The target is an OmpA-like domain-containing protein from Flavobacteriaceae, possibly a single domain of it: MKIPKIFFDLDKYDIKYVAEIQLQKVLAILNQYPTMSIDIRSHTDCRASYAYNERLSDNRAKATRMYLIDKGVAPNRLTAKGYGESQLVNDCGCEPTNESSCSELEHQKNRRSEFIITSINGKTCNE

The starting design is a minibinder of 65 residues: QLEVLRVKLDPNTTEEEIEELIEEIKKEKKKAKKIGIKLTMWEEVDNDKAEKAIKRLLKAVKELQ

In silico complex, binder last:
């Protein structure tokens, strides 16, 4: 019997099968360090409108958070926000005169989620 | 006054880079009171190396506490 999986389309904030495998790895870490908290930041490449990409990435970050909550992670351990194309990691912008000759692989580096781990032991005193 | 050591991982981080990061953590524990880790996962890429790397780093950080 297979465990049901949640799938997302790239253009709809559903989690894809490959992304779910990656999220299971994040979930395993959160379970191994039960006092750990993370900030989830999702990003796009530039190849849609600014407003569309901000909405898409924000929905993906929040869907990622909800996936982890549905798997048992306490909500107060998780924050999430989408940044659209506002924080590219390379020079692959999309303005017409500087339309990117970047490869799909270079654009892929911008299609990413970042998991910021700022508390591992959950100590609330003297740290 | 409190030093924060910031460590970044992505799908292309090599095992050699992981060992260097672990040694940096050990070296800096006398200066840094807090270690922040950023794990970057690209969409559409499965990365077993990043998973192994973050587990090794978290273990090293936990042992410093």
């Amino acid at each position: 019997m297979k465990i049901p999986k949640i799938f997302f389309d790239l253009d709809k904030y559903d989690i894809k099968y490959v992304a779910e495998i990656q999220l299971q790895k994040v979930l395993a870490i959160l379970n191994q360090y039960p006092t750990m908290s993370i900030d989830i930041r999702s990003h796009t490449d530039c190849r849609a409108s600014y407003a569309y990409n901000e909405r898409l990435s924000d929905n993906r970050a929040k869907a990622t958070r909800m996936y982890l909550i549905d798997k048992g992670v306490a909500p107060n351990r998780l924050t999430a926000k989408g940044y659209g194309e506002s924080q590219l990691v390379n020079d692959c912008g999309c303005e017409p005169t500087n339309e990117s000759s970047c490869s799909e692989l270079e654009h892929q580096k911008n299609r990413r989620s970042e998991f910021i781990i700022t508390s591992i032991n959950g100590k609330t005193c003297n740290e | 006054q409190l030093e924060v050591l910031r460590v970044k991982l992505d799908p292309n981080t090599t095992e050699e880079e992981i060992e260097e990061l672990i040694e940096e953590i050990k070296k800096e524990k006398k200066k840094a009171k807090k270690i922040g880790i950023k794990l970057t996962m690209w969409e559409e890429v499965d990365n077993d190396k990043a998973e192994k790397a973050i587990k090794r780093l978290l273990k090293a950080v936990k042992e410093l506490q």

The site centers on a target strand running from R112 to I120, which pairs with the binder's second strand through backbone hydrogen bonds. Beside it, the binder's second helix lies against target K25, I29 and Y33, while an acidic binder loop reaches target K16, R60 and R111. All structures and outcomes here are computational predictions, and none has been measured in an experiment.

## Variant 1: M41->F/V45->F

Binder M41, on the second strand, rests against target Q22 and F115, and V45 in the following loop hydrogen-bonds to Q22 through its backbone. The variant severely underperforms the starting design in silico and cannot be placed reliably on the target. Two aromatic rings may be too bulky here, but either edit could be responsible.

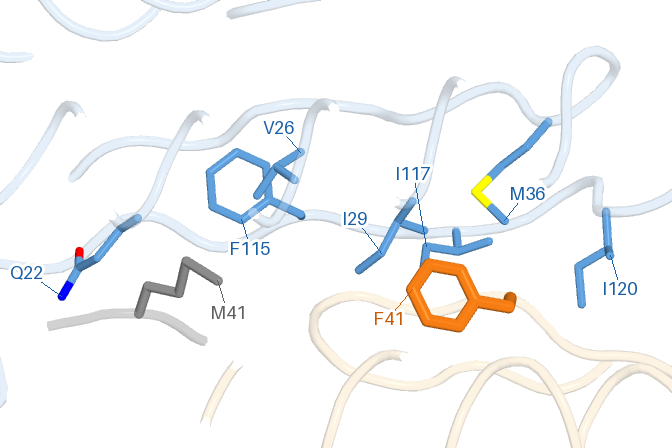
M41->F laid onto the earlier pose, with the old side chain gray, the new one orange and target residues, including Q22, V26 and F115, blue. Here and below, any dashes link polar atoms that lie close in one sampled model; the text follows the consensus of the predictions, so the two can differ.

## Variant 2: I54->L

On the binder's second helix, I54 contacts target I29 and I117. The calculation strongly disfavors the edit, and no dependable binding geometry emerges. Leucine has the same size as isoleucine but branches differently, so this hydrophobic patch is probably sensitive to shape.

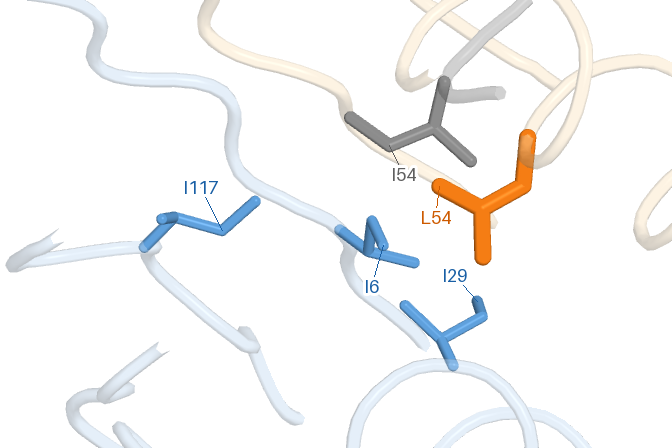
I54->L with target I6, I29 and I117.

## Variant 3: E43->L/D46->S

Both edits fall in the binder's acidic loop. E43 forms a salt bridge with target R60 and a backbone hydrogen bond with R111, while D46 pairs with target K25. The predicted effect is strongly negative, leaving the binder's position uncertain. Removing two acids that face basic residues is a plausible cause, though their shares cannot be separated.

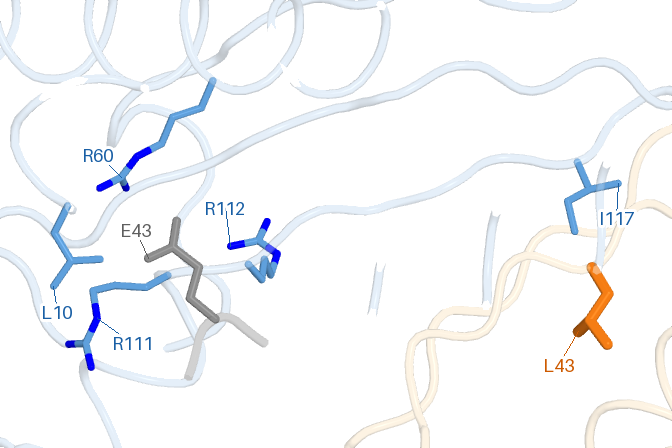
E43->L laid onto the earlier pose, with target residues including R60, R111 and R112.

## Variant 4: K29->G

Binder K29 sits in the first helix and has no lasting contact with the target. This variant outperforms the starting design in silico and becomes the best design so far, so G29 is carried forward.

The glycine only grazes target N121, but the binder shifts. Its K33 gains a backbone hydrogen bond with N121, and its K34 settles against target T118 and I120. Binder I37 loses its packing against target I117, and binder V45 and K59 lose hydrogen bonds to target Q22 and Y33. Glycine's flexibility may let the neighboring loop extend the strand pairing.

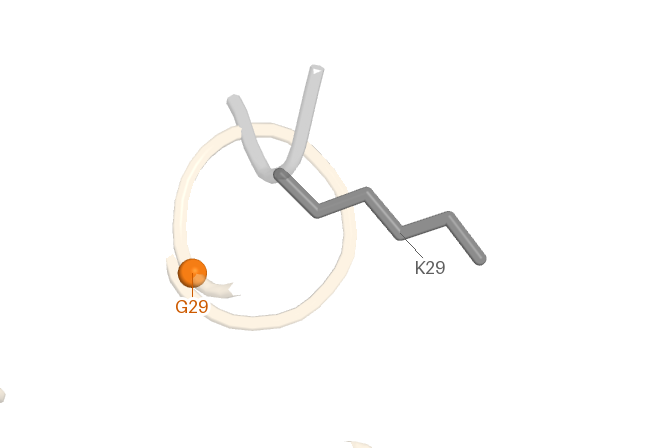
K29->G, with no target residue near enough to be drawn.

## Variant 5: W42->L/E43->L

Binder W42, at the end of the second strand, lies against target K109 and R112 and hydrogen-bonds to the K109 backbone. Binder E43 engages target R60, Q108 and R111. Against the best design so far, the pair is computed to be highly unfavorable, and no reliable complex forms. Leucine can supply neither the indole's hydrogen bond nor the salt bridge, and either loss could matter.

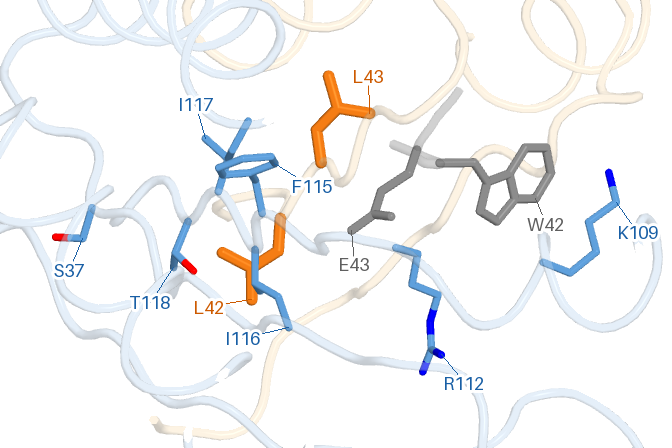
W42->L/E43->L laid onto the earlier pose, with target residues including K109, R112 and F115.

## Variant 6: I35->A

Early in the binder's second strand, I35 shares a backbone hydrogen bond with target S119. Alanine underperforms by a wide margin in silico, with no trustworthy placement of the binder. The contact alone does not explain this, since alanine could make the same bond. Beta-branched isoleucine favors strand geometry, so it may hold this segment in shape.

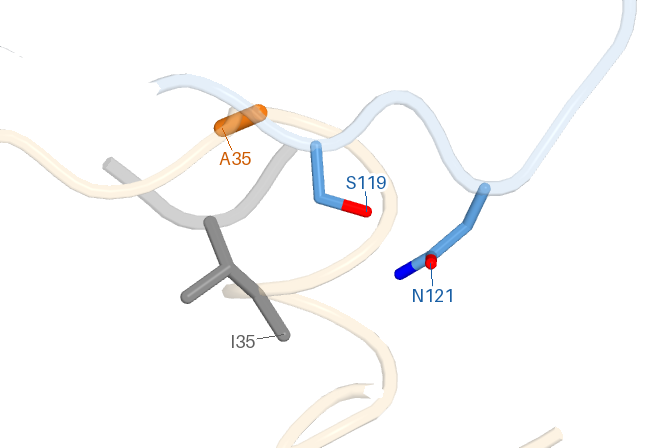
I35->A laid onto the earlier pose, beside target S119 and N121.

## Variant 7: W42->K

This edit changes only binder W42, whose ring meets target K109 and R112. It is heavily disfavored by the calculation. The lysine merely brushes target Q22, K109, R111 and R112, although binder T40 gains a contact with target E114. A flexible, positive side chain is probably a poor substitute for a broad ring among basic residues.

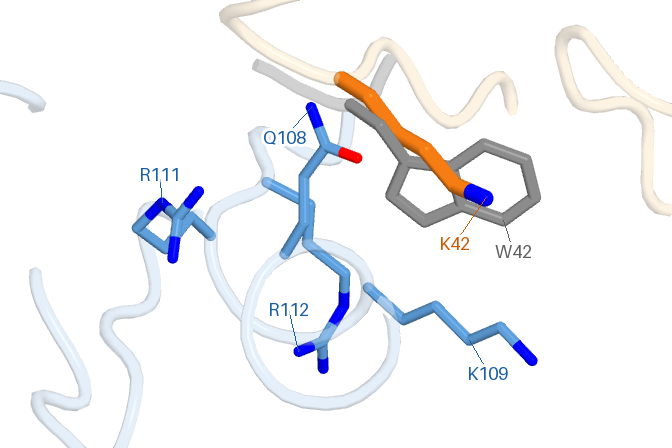
W42->K with target Q108, K109, R111 and R112.

## Variant 8: G36->E

Binder G36 lies within the pairing strand and hardly reaches target I117 and T118. The predicted effect is positive, and E36 joins G29 in the best design so far.

The glutamate lies across target I116 and T118. Elsewhere, binder L58 gains contact with target I117, and binder M41 loses contact with target Q22. No salt bridge appears, so the benefit likely comes from added packing and a strand that is steadier without glycine.

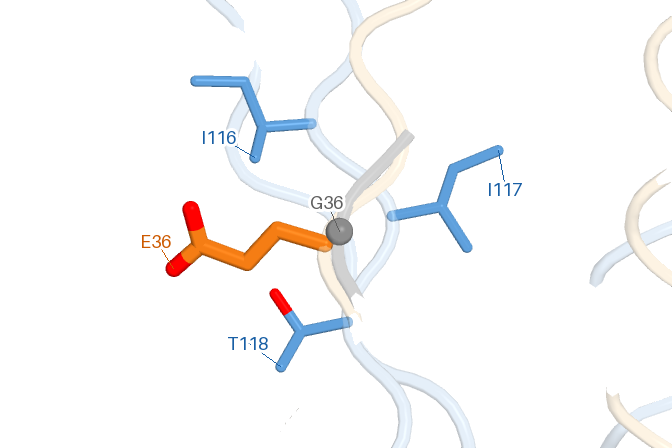
G36->E with target I116, I117 and T118.

## Variant 9: N12->D

N12, in a binder loop, makes only glancing contact with target K109. The calculation is essentially indifferent to the edit, and the best design so far stands. Aspartate forms a salt bridge with K109, and binder I54 picks up target I29. An exposed ion pair may barely repay the cost of displacing water.

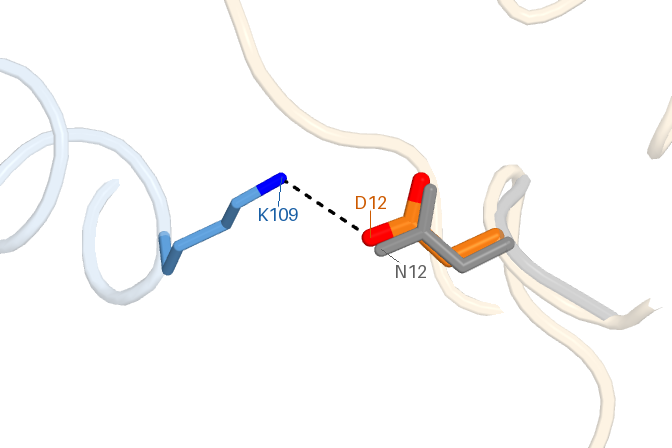
N12->D with target K109.

## Variant 10: K34->H/L39->M

On the binder's second strand, K34 leans on target T118 and I120, and L39 pairs its backbone with target F115. The variant underperforms in silico.

Methionine adds packing with F115, and binder M41 reaches target V26, but histidine only skims target T118 and S119. Binder G29 and K33 lose their hydrogen bonds to target N121, and binder E36 parts from T118. Loosening this end of the strand may outweigh the gains, though neither edit is isolated.

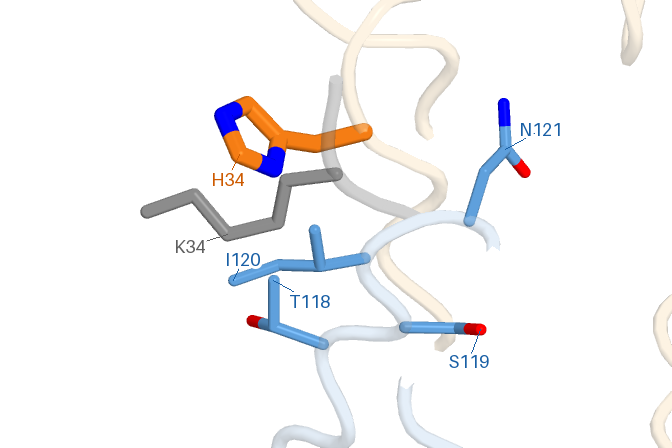
K34->H with target T118, S119, I120 and N121.

## Variant 11: K33->M

Binder K33, in the loop before the second strand, holds target N121 backbone to backbone. The edit is computed to be neutral and is not kept. Methionine preserves that bond and adds a contact with target C125, which suggests that the backbone matters more here than the side chain.

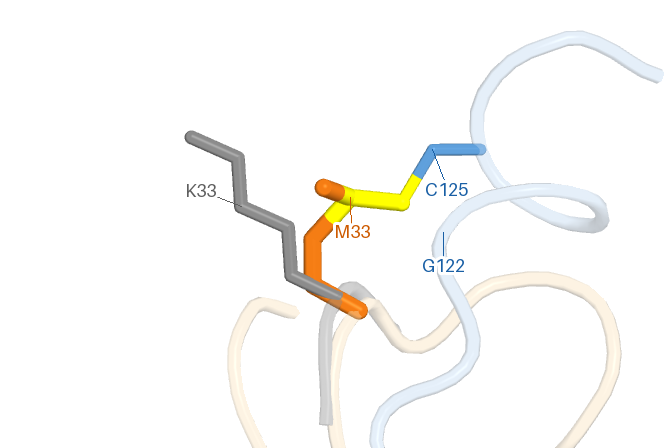
K33->M with target G122 and C125.

## Variant 12: K38->R/M41->I

In the pairing strand, binder K38 forms a salt bridge with target E114 and touches I116. Binder M41 contacts target F115 and bonds to the S113 backbone. Predicted binding is about unchanged, and neither edit is retained.

Both new residues keep these contacts, as might be expected from their similar chemistry. The arginine also comes near the like charge of target R41, and binder E43 loses its hydrogen bond to target Q108.

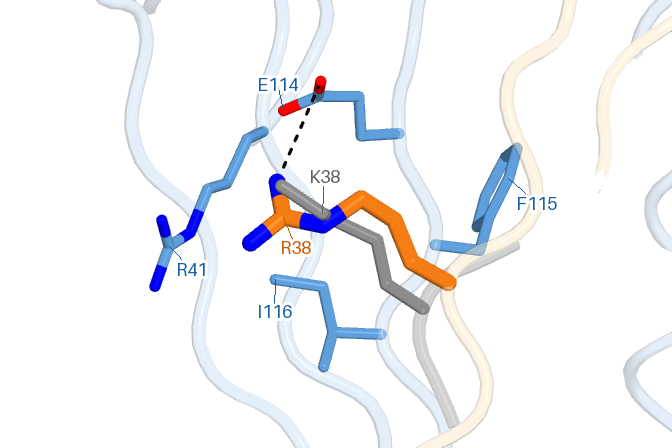
K38->R with target R41, E114, F115 and I116.

## Variant 13: L39->F

Binder L39, the backbone partner of target F115, now changes alone. Phenylalanine is disfavored by the calculation. Its ring meets target V26, F115 and I117, and binder I54 gains target I29. However, binder G29 loses its bond to target N121, and binder V45 leaves target Q108. As in the variant containing M39, extra packing here accompanies losses near N121, perhaps because the new side chain alters how the strand sits.

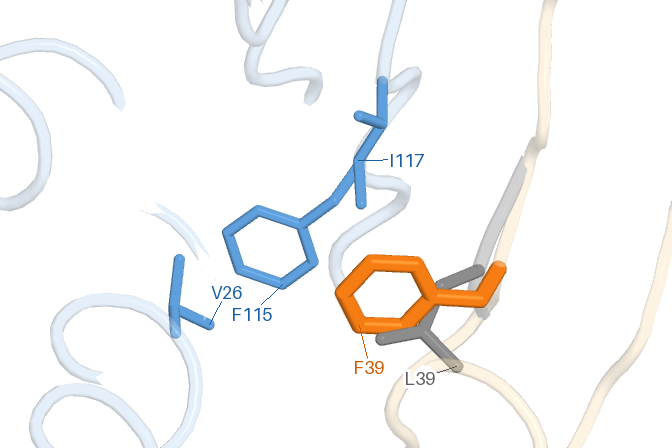
L39->F with target V26, F115 and I117.

## Variant 14: I37->Y

Midway along the second strand, binder I37 makes a backbone hydrogen bond with target I117. The edit has a large negative predicted effect.

Tyrosine keeps the bond and presses against target I117 and I120, but the binder moves. Although its M41 gains target V26, its G29 and K33 let go of target N121, and its K34 loses target T118. The large ring probably pries this end of the interface apart.

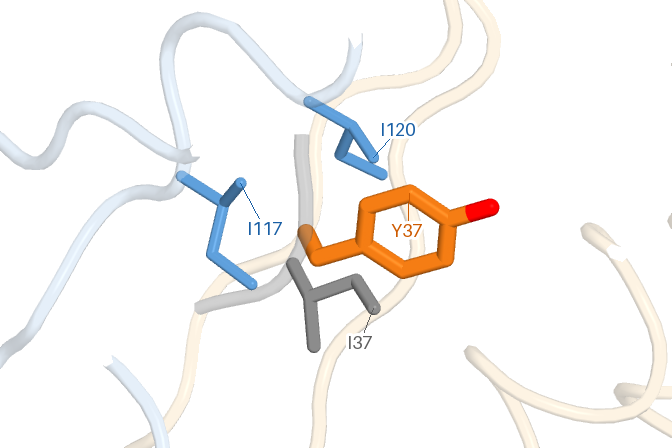
I37->Y with target I117 and I120.

## Variant 15: E51->A

E51, on the binder's second helix, lies against target K25, without a salt bridge in the best design so far. Alanine performs about equally in silico and is not adopted. It still touches K25, while binder E43 loses its bond to target Q108. The charge at position 51 appears dispensable.

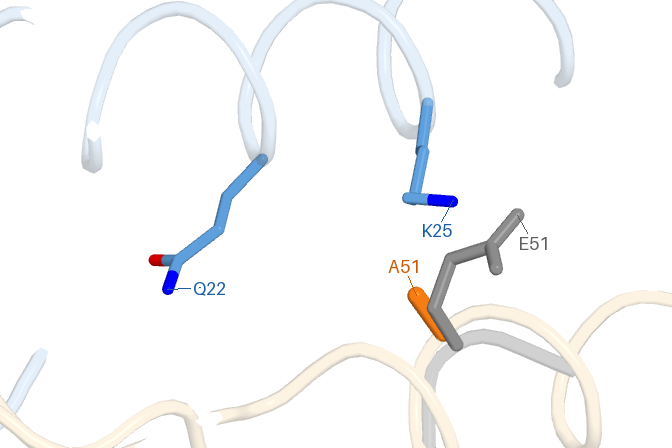
E51->A with target Q22 and K25.

## Variant 16: K62->E

Near the end of the same binder helix, K62 rests on target Y33. Reversing the charge makes no clear difference to the prediction, so lysine stays. Glutamate keeps the Y33 contact, and the bond from binder E43 to target Q108 again drops out. The ring probably meets the hydrocarbon stem that both side chains offer.

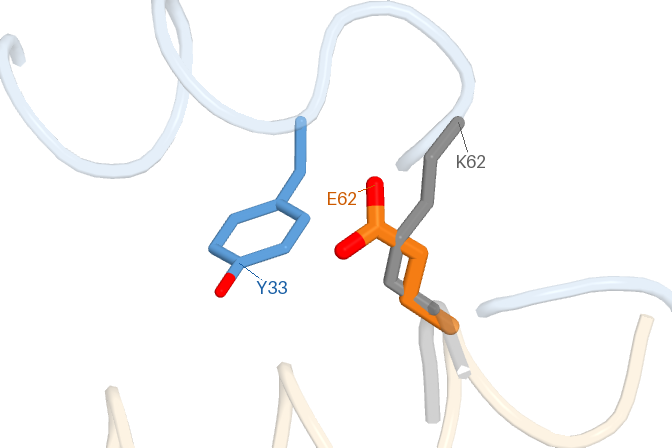
K62->E with target Y33.

## Variant 17: N12->D/E51->I

Binder N12 is just within reach of target K109, and binder E51 sits against target K25. Together the edits are computed to be favorable, and both enter the best design so far.

D12 forms a salt bridge with K109, and I51 contacts target Q22 as well as K25. Q22 also gains packing from binder M41 and a hydrogen bond from binder N47, while binder V45 loses target Q108. Because N12->D alone is neutral, I51 likely makes the difference by tightening the fit around Q22. Whether it needs D12 to do so is untested.

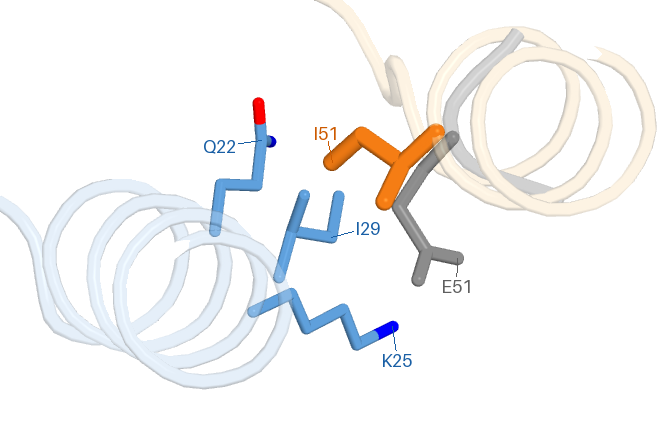
E51->I with target Q22, K25 and I29.

## Variant 18: E44->D

In the binder's acidic loop, E44 pairs with target R111 but lies near the like charge of target E104. The variant is level with the best design so far in silico and is not carried forward. The shorter aspartate keeps the salt bridge and avoids E104, suggesting that the repulsion costs little.

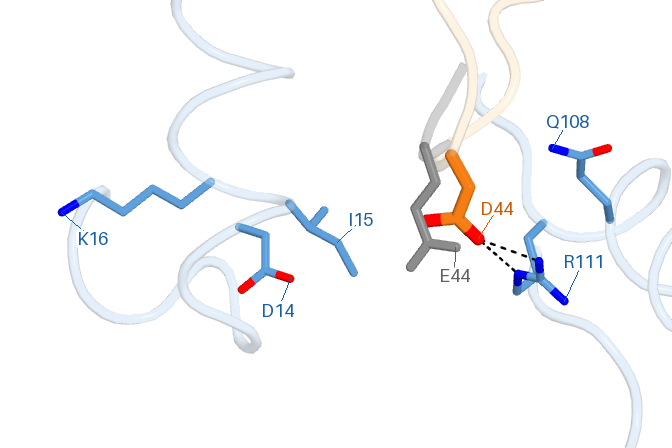
E44->D with target residues including K16, Q108 and R111.

## The resulting design

The best design overall carries N12->D/K29->G/G36->E/E51->I. It far outperforms the starting design in silico, and its interface is predicted with confidence.

Its sequence is: QLEVLRVKLDPDTTEEEIEELIEEIKKEGKKAKKIEIKLTMWEEVDNDKAIKAIKRLLKAVKELQ

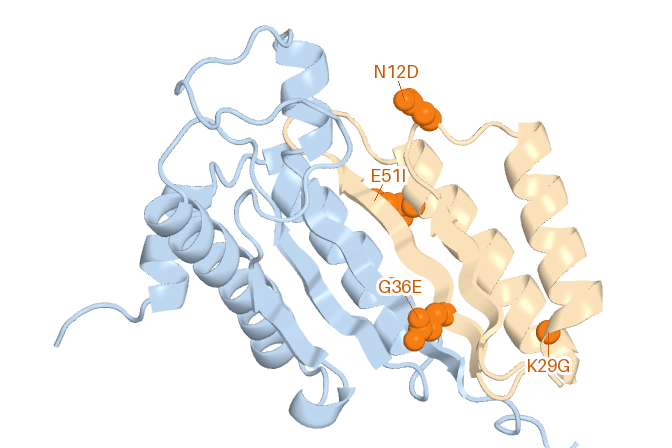
The whole final complex, with the target pale blue, the binder pale orange and the side chains that differ from the start as orange spheres.

## What this target wants from a binder

The predictions favor a long run of backbone pairing, in which binder positions 33, 35, 37, 39, 41 and 43 meet target N121, S119, I117, F115, S113 and R111. On the binder, they prefer isoleucine at 35 and 37, leucine at 39, and a side chain at 36, such as glutamate, that covers target I116 and T118. Glycine is favored at binder position 29, ahead of the strand.

Toward the target's basic patch, the favored designs keep aromatic W42 against target K109 and acids at 43 and 44 facing target R60 and R111. On the binder's second helix, they keep I54 and L58 against target I117 and, alongside D12, place isoleucine at 51 by target Q22 and K25. Binder positions 33 and 62 tolerate the changes tried, as does shortening the acid at 44.

The calculations argue against aromatic rings at binder positions 37 and 39, alanine at 35, lysine at 42 and even leucine at 54. Paired edits that strip acids from the loop, or put phenylalanine at both 41 and 45, are also disfavored. An added contact is not enough to improve predicted binding, particularly when it comes at the expense of the hydrogen bonds to target N121.